Biochemist: This site mixes exposed aromatic rings, arginines and polar strand backbone. How does a nanobody cover the greasy parts while satisfying the polar ones? The target is an Hsp20/alpha crystallin family protein from Candidatus Lokiarchaeota.

Target sequence: MALVENEKSKAMQESKTKEEQDEVYYRVFPDMRRRINYEDKKIFIEVSLPGVKKENITLKVLPTWFHLIGRRGHMEYSANQAFGAEVVPEKTKAKYDNGLLEITAYIRDPMDDAKEISL

Starting nanobody, numbered sequentially: QVQLQESGGGLVQAGGSLRLSCAASGYTTSSWAYGWYRQAPGKEREFVAAITGSGRTDYADSVKGRFTISRDNAKNTVYLQMNSLKPEDTAVYYCAANTLSEYMKEYWGQGTQVTVSS

This is the structural model for those sequences.
């Protein structure tokens, strides 16, 4: 899967043709896996970002979607993905070690916003 | 393979409206999620709107209240209704789709140009 995406991304990328003239810029979709644990209301996402330094990773999270960029030299890993369920962005956690990004997202429980009405 | 084709772009006056379409061909399911992104010259591509298989939506703050994403599963088509357009909405608009499988994938269209003149 990643091999096909990687080759197509490489071929299809309009690398930054604007001001940045010194380097070839390739965008690649990283290898990634999603696993949902409905009992714990968690979504685990593992992303392979070989050779990317932690400070060059950007992860933005919305209730249904996340955006990931990891830059390494002339290469940019880029993913724009749905979680598969509505999550709570403020609870989302990420851990990065040796090229593996582990994202833990927490599925929203509607009762978290419930208010008890006094009688 | 899945292919996405955007249409509906064009030139429009500020304050006007456009409706973009993204037709998906190949194998898709109603559980897939779709998003709209845009890229202006000299800028990074940015998120515009997304819709899940269940119909939940998200929007960038800059378009909230003006843009509406919707889907028609019978036609395998996702729409972006753009109202009250501003010159800063000028960009190439891209459609993206996610399969939501364990081994995640995303597909991208080729883009459609939207130009908003003042």
């Amino acid at each position: 899967m990643a091999l096909v995406e990687n080759e197509k991304s490489k071929a299809m990328q309009e690398s930054k043709t604007k001001e940045e003239q010194d380097e070839v810029y390739y965008r690649v979709f990283p290898d990634m896996r999603r696993r949902i644990n409905y009992e714990d209301k968690k979504i685990f996402i593992e992303v392979s970002l070989p050779g990317v330094k932690k400070e060059n990773i950007t992860l933005k999270v919305l209730p249904t979607w996340f955006h990931l960029i990891g830059r390494r030299g002339h290469m940019e890993y880029s993913a724009n993905q749905a979680f598969g369920a509505e999550v709570v962005p403020e609870k989302t956690k990420a851990k990065y070690d040796n090229g593996l990004l582990e994202i833990t997202a927490y599925i929203r429980d509607p009762m978290d916003d419930a208010k008890e009405i006094s009688l | 393979q899945v292919q996405l084709q955007e249409s509906g772009g064009g030139l429009v006056q500020a304050g006007g409206s456009l409706r973009l379409s993204c037709a998906a061909s190949g194998y898709t399911t109603s559980s897939w999620a779709y998003g709209w992104y845009r890229q202006a010259p000299g800028k990074e591509r940015e998120f515009v709107a997304a819709i899940t298989g269940s119909g939940r939506t998200d929007y960038a703050d800059s378009v909230k209240g003006r843009f509406t994403i919707s889907r028609d599963n019978a036609k395998n088509t996702v729409y972006l209704q753009m109202n009250s357009l501003k010159p800063e909405d000028t960009a190439v608009y891209y459609c993206a789709a996610n399969t939501l499988s364990e081994y995640m994938k995303e597909y991208w269209g080729q883009g459609t140009q939207v130009t908003v003149s003042s």

Structural biologist: Every structure and outcome here is computed, with nothing measured at the bench. The binder's CDR3 lies against the target's Met32 to Arg34 and Asn80 to Ala82, while CDR2 and the framework cover the target's Leu62 to His67. Each trial edits the binder and is compared with the baseline, the best design so far.

Biochemist: Characterise the effect of Met104Gln+Lys105Trp.

Structural biologist: Very unfavourable: predicted binding suffers badly, and no reliable pose emerges. In the baseline, CDR3's Met104 nestles among the target's Met32, Arg33, Arg34, Phe66 and Gln81, while Lys105's backbone hydrogen-bonds to Gln81. A polar amide may suit that partly greasy niche poorly, though the bulky tryptophan could also be responsible.

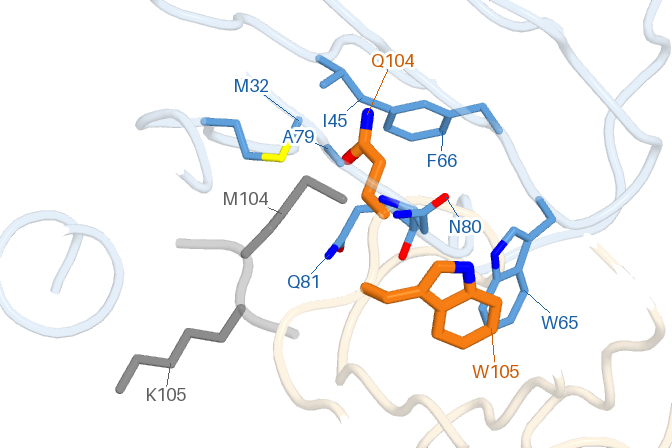
Met104Gln+Lys105Trp overlaid on the baseline pose near the target's Met32, Phe66 and Gln81, with old side chains gray, new ones orange and target residues blue. Here and below, any dashes link polar atoms that lie close in one sampled model; the description keeps to bonds found in a majority of the models.

Biochemist: True or false: Ile51Phe+Thr52Ile would favor binding.

Structural biologist: False; predicted binding is about the same, so the baseline stays. In CDR2, position 51 gives up a faint contact with the target's Trp65. Ile52 keeps threonine's contact with the target's Thr64 and adds Ala85, but the binder's Asp58 leaves the target's Leu62. The small changes may cancel.

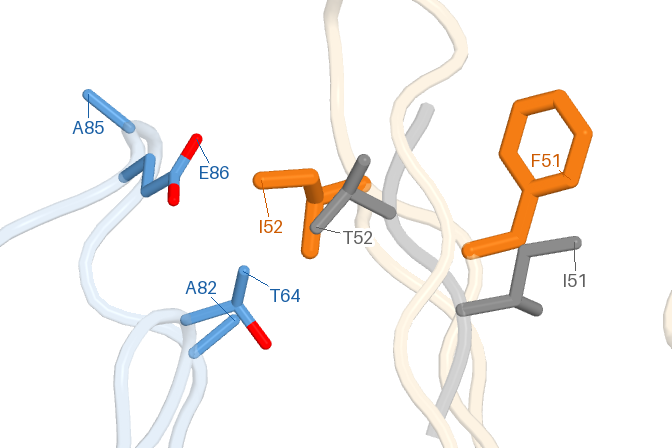
Ile51Phe+Thr52Ile near the target's Thr64 and Ala85.

Biochemist: Does Leu100Val+Glu106Val weaken or strengthen the grip?

Structural biologist: It greatly weakens the predicted grip, leaving no dependable pose. In CDR3, Leu100 rests against the target's Ala82 and Gly84, its backbone bonded to Arg34. Glu106 lies against the target's Phe29 and hydrogen-bonds to Gln81 and the Asn80 backbone. Valine's side chain cannot form such bonds, a plausible cost.

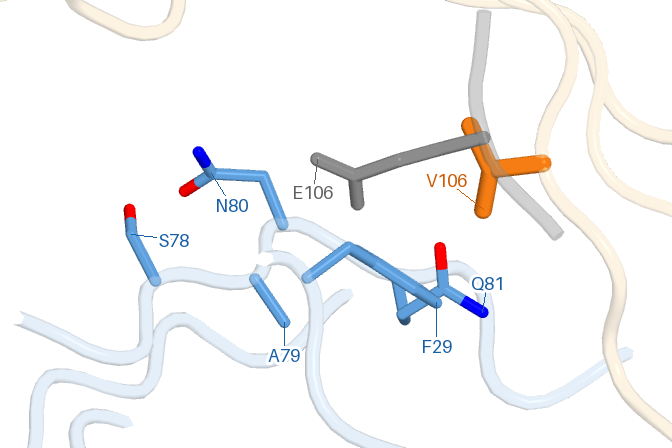
Glu106Val near the target's Phe29, Asn80 and Gln81.

Biochemist: Is Ser101Trp+Glu106Lys an upgrade?

Structural biologist: No, a large predicted downgrade, again without a convincing pose. CDR3's Ser101 only brushes the target's Arg34, and tryptophan may not fit there. Lysine at 106 replaces a hydrogen-bond acceptor with a positively charged donor. Either could disrupt the loop.

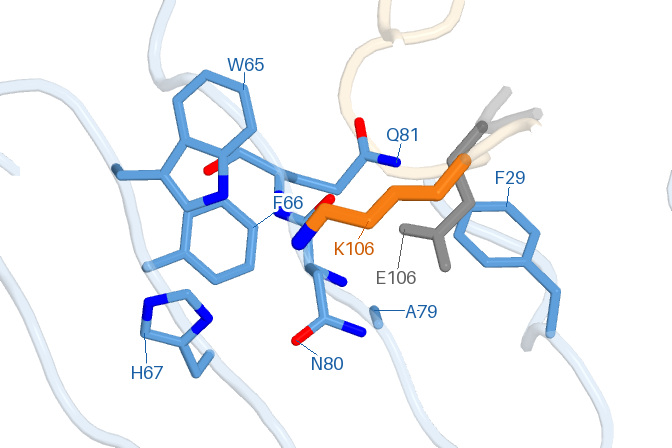
Glu106Lys overlaid on the baseline pose near the target's Phe29, Asn80 and Gln81.

Biochemist: Does Ala50Met+Asn98His weaken binding?

Structural biologist: Yes, predicted binding falls and the pose shifts. CDR2's Met50 touches the target's Trp65, as alanine does. CDR3's His98 keeps asparagine's bond to the target's Asn80 backbone but loses the Ala82 bond and the Trp65 contact. The binder's Phe47 gains Trp65, while its Ala33 and Tyr37 lose their hold there. The larger side chains may crowd that ring.

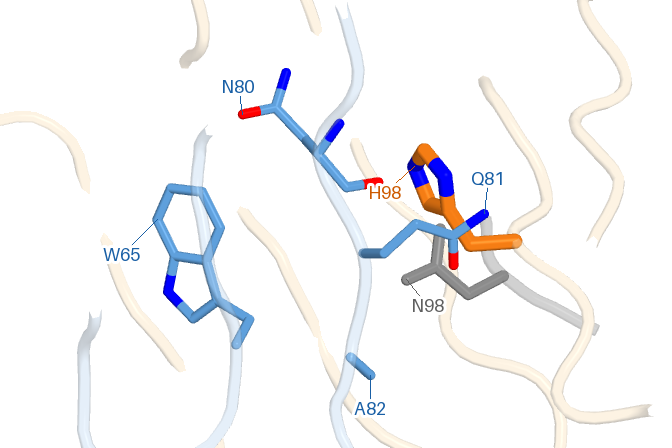
Asn98His near the target's Trp65, Asn80 and Ala82.

Biochemist: How would Gly35Gln+Ser101Asp change engagement with the target?

Structural biologist: It weakens predicted engagement. CDR1's Gly35 grazes the target's Trp65; glutamine instead bonds to the Asn80 backbone. Asp101, like serine, only skims the target's Arg34. Meanwhile, the framework's Tyr37 loses its bond to Trp65, and Phe47 leaves the target's Leu62 and His67. The new bond seems to come at the framework's expense.

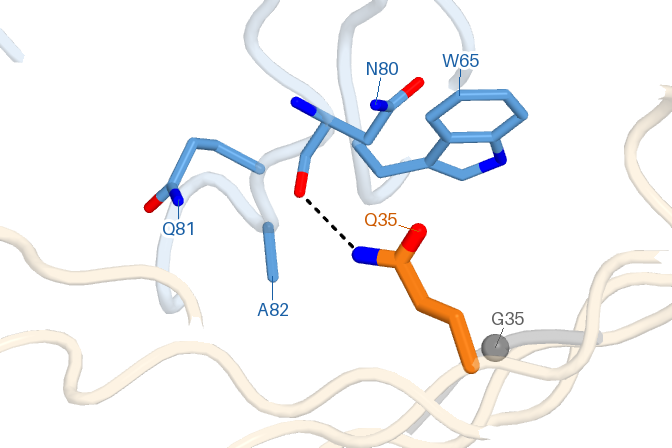
Gly35Gln near the target's Trp65 and Asn80.

Biochemist: Characterise the effect of Ala50Val+Glu106Phe.

Structural biologist: Strongly unfavourable in the prediction, with no trustworthy pose. Branched valine may crowd the target's Trp65. Phenylalanine might look a natural neighbour for the target's Phe29, but cannot reproduce glutamate's bonds to Asn80 and Gln81.

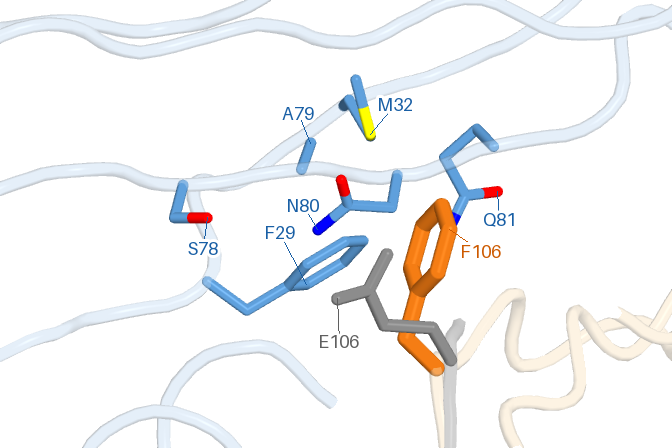
Glu106Phe overlaid on the baseline pose near the target's Phe29, Asn80 and Gln81.

Biochemist: True or false: Arg56Gly+Leu100Gly would favor binding.

Structural biologist: True; predicted binding improves, and this becomes the baseline. CDR2's position 56 trades a salt bridge with the target's Glu86 for a faint touch on Thr64. Gly100 gives up the target's Ala82 and Gly84 and only grazes Arg34. However, the binder's Ser101 now bonds to Arg34 through its backbone, and Glu106 gains a bond to the target's Asn80. Perhaps a more flexible CDR3 settles better.

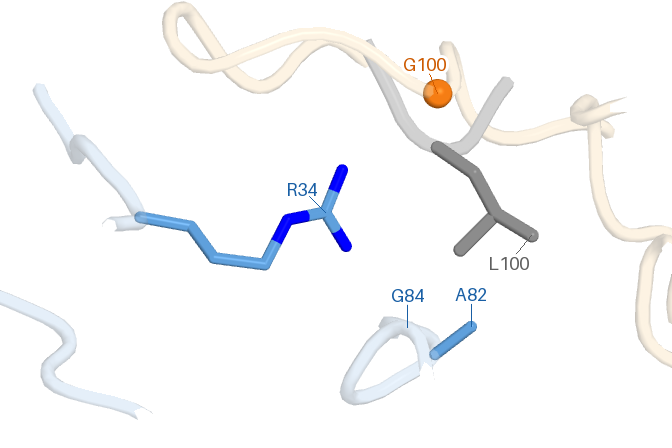
Leu100Gly near the target's Arg34, Ala82 and Gly84.

Biochemist: Does Tyr34Val+Lys105Asp weaken or strengthen the grip?

Structural biologist: It strengthens the predicted grip, and both edits join the baseline. The contacts don't explain why. CDR1's position 34 still just brushes the target's Trp65, position 105 keeps its backbone bond to the target's Gln81, and the binder's Asn98 loses Trp65. A negative charge might suit this arginine-rich site, but that is conjecture.

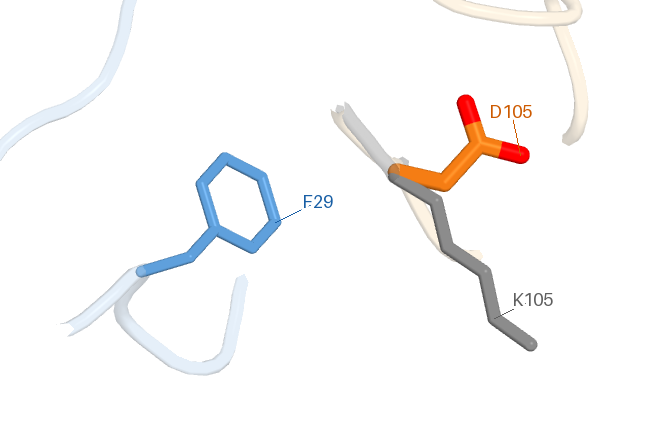
Lys105Asp near the target's Phe29.

Biochemist: Is Asn98Tyr+Met104Leu an upgrade?

Structural biologist: No, a steep predicted downgrade, with no credible pose. Tyrosine is probably too large to copy asparagine's bonds to the target's Asn80 and Ala82 backbone. Leucine is greasy like methionine, but shorter and branched, and may fit poorly beside the target's Met32 and Phe66.

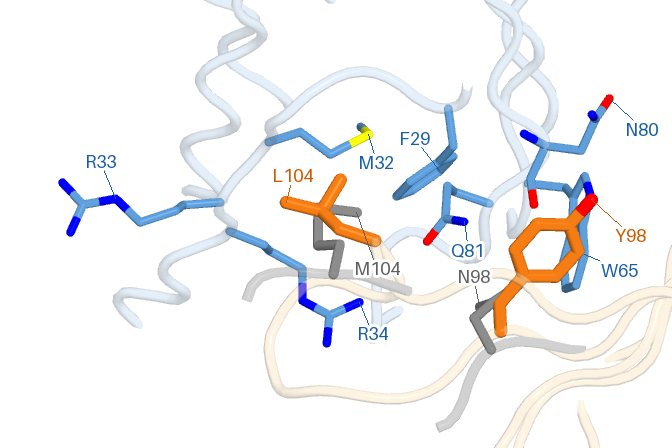
Asn98Tyr+Met104Leu overlaid on the baseline pose near the target's Met32, Asn80 and Gln81.

Biochemist: Does Met104Ile+Asp105Glu weaken binding?

Structural biologist: Yes, predicted binding drops sharply and the pose moves. Ile104 still meets the target's Met32 to Arg34 and adds Phe29, but loses Phe66, Gln81 and the backbone pairing with Met32. Glu105 holds no lasting contact, and the binder's Tyr103 leaves the target's Arg33. Methionine's slender reach may be what seats this stretch.

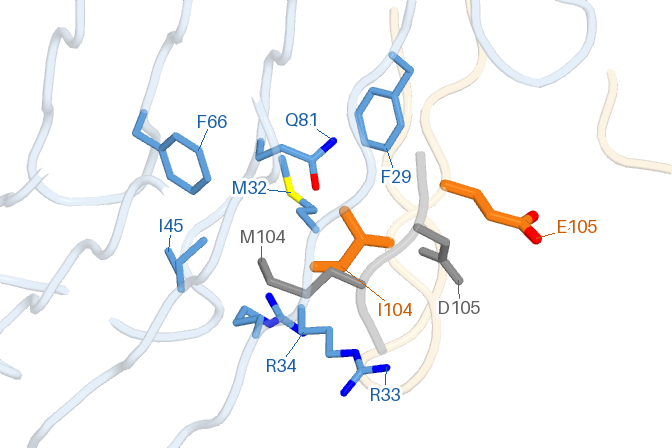
Met104Ile+Asp105Glu near the target's Met32, Phe66 and Gln81.

Biochemist: How would Ile51Val+Asp58Thr change engagement?

Structural biologist: It weakens predicted engagement greatly. Position 51 skims the target's Trp65 either way. CDR2's Asp58 lies along the target's Leu62, Pro63 and Thr64, bonding to both the side chain and backbone of Thr64. Threonine keeps Leu62 and the side-chain bond but loses the rest, and the binder's Arg45 approaches the target's like-charged Arg27. The missing carboxylate is the likelier cause.

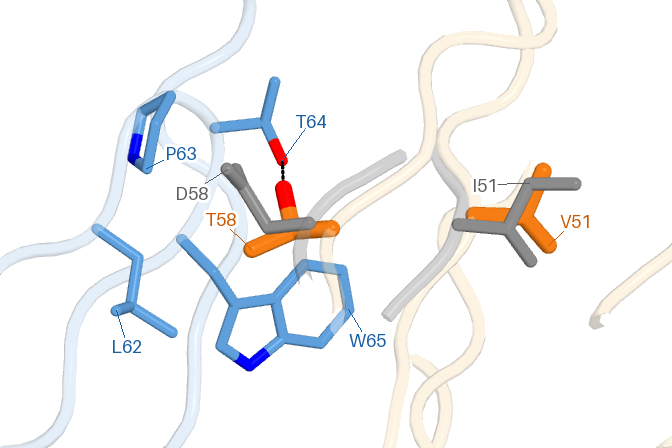
Ile51Val+Asp58Thr near the target's Leu62, Pro63, Thr64 and Trp65.

Biochemist: Characterise the effect of Asp105Lys+Glu106Gln.

Structural biologist: Very unfavourable: predicted binding suffers and the pose shifts. Lys105 lacks aspartate's backbone bond to the target's Gln81. Gln106 still bonds to Gln81 and the target's Asn80 backbone, but loses Ala79 and the other Asn80 contacts. The binder's Tyr37 loses a bond to the target's His67, and Trp108 leaves Asn80, although Phe47 and Asn98 gain the target's Trp65. Earlier baselines tolerate Lys105, so I suspect the lost charge at 106, or the combination.

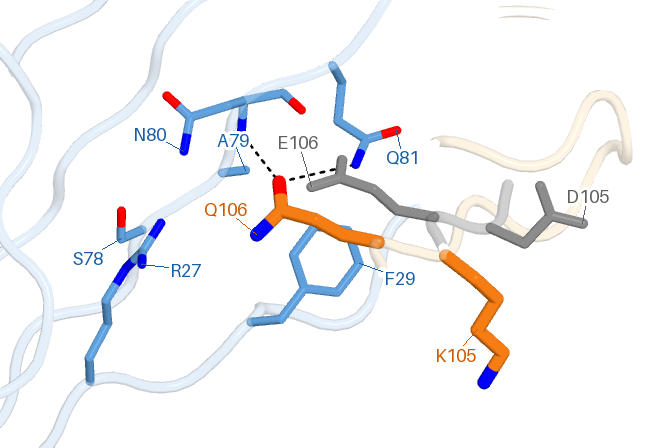
Asp105Lys+Glu106Gln near the target's Arg27, Phe29, Asn80 and Gln81.

Biochemist: True or false: Thr29Ser+Ser101Gly would favor binding.

Structural biologist: True; predicted binding improves, giving a new baseline. CDR1's position 29 stays clear of the target, Gly101 keeps the backbone bond to the target's Arg34, and the binder's Phe47 gains the target's Trp65. That bond needs no side chain, and glycine may ease the turn, but the contacts explain little.

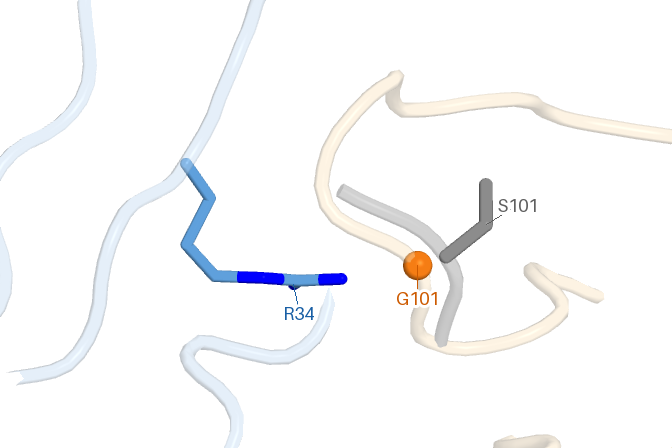
Ser101Gly beside the target's Arg34.

Biochemist: Does Met104Pro+Glu106Asp weaken or strengthen the grip?

Structural biologist: It weakens the predicted grip severely. Pro104, lacking a backbone NH, no longer pairs with the target's Met32, and loses Ile45, Phe66 and Gln81. Asp106 keeps only the target's Phe29, apparently too short to bond with Asn80 and Gln81. The binder's Tyr37 and Gly100 lose bonds too, and a new salt bridge from its Glu44 to the target's Arg71 fails to compensate.

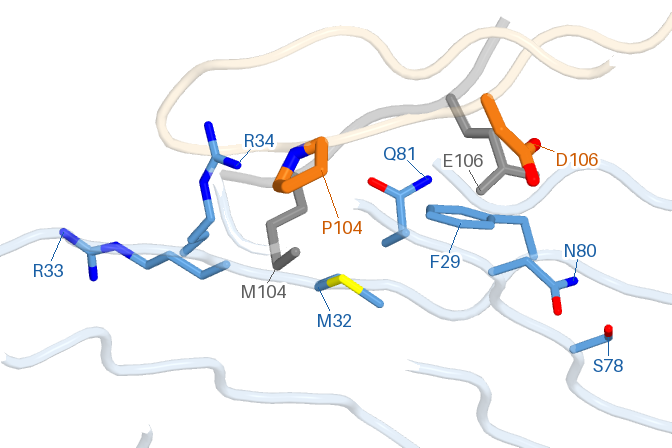
Met104Pro+Glu106Asp near the target's Phe29, Met32, Asn80 and Gln81.

Biochemist: Is Gly56Leu+Asn98Gly an upgrade?

Structural biologist: No, a large predicted downgrade with a displaced pose. Leu56 makes fuller contact with the target's Thr64, but the binder's Asp58 stops resting against Pro63 and Thr64, and Phe47 leaves the target's Trp65. Gly98 loses the bonds to the target's Asn80 and Ala82 backbone and merely grazes Gln81. The missing amide probably loosens CDR3, though leucine may contribute.

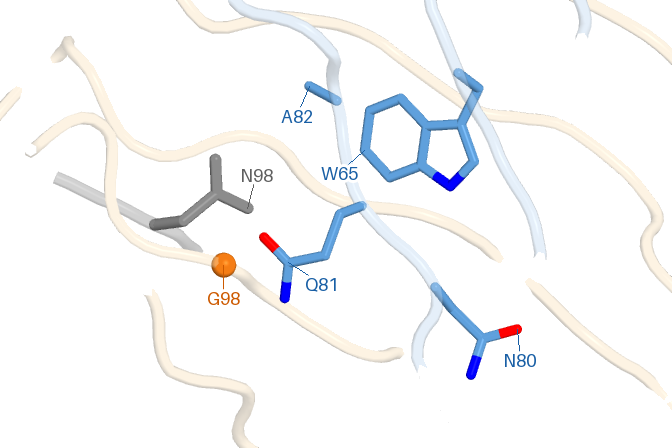
Asn98Gly near the target's Asn80, Gln81 and Ala82.

Biochemist: Which design is best overall?

Structural biologist: The one carrying Thr29Ser+Tyr34Val+Arg56Gly+Leu100Gly+Ser101Gly+Lys105Asp. Its modelled interface is confident, and it is predicted to bind far better than the start.

Final sequence: QVQLQESGGGLVQAGGSLRLSCAASGYTSSSWAVGWYRQAPGKEREFVAAITGSGGTDYADSVKGRFTISRDNAKNTVYLQMNSLKPEDTAVYYCAANTGGEYMDEYWGQGTQVTVSS

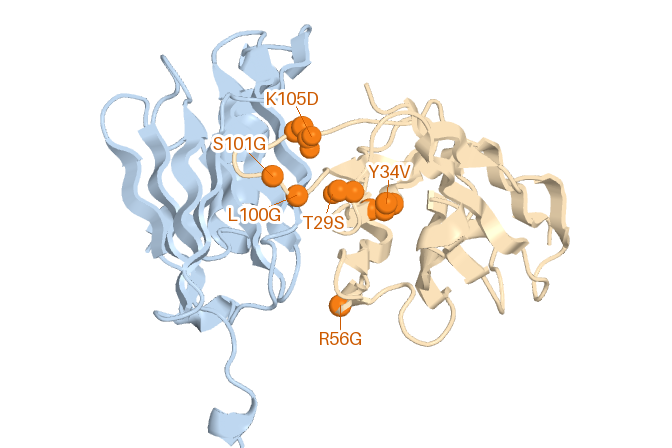
The final complex, with the target pale blue, the binder pale orange and side chains that differ from the start as orange spheres.

Biochemist: What does this target want from a binder?

Structural biologist: Edits come in pairs, so individual roles are inferences. The predictions favor a CDR3 that pairs its backbone with the target's Met32 and Arg34, with unbranched Met104 reaching Ile45 and Phe66. They favor Asn98's small amide and Glu106's long carboxylate bonding along the target's Asn80 to Ala82, and Asp58's carboxylate at the target's Thr64. Around the target's Trp65 and His67, they favor the binder's aromatic Tyr37 and Phe47, with small residues at 33, 35 and 50. The best design also has glycines at binder positions 56, 100 and 101, and aspartate at 105.

Avoid crowding the target's Trp65, putting branched or polar residues or proline at binder position 104, and shortening or neutralising Glu106. An extra salt bridge or greasy contact is a poor trade, in these predictions, if it disturbs the hydrogen bonds to the target's backbone.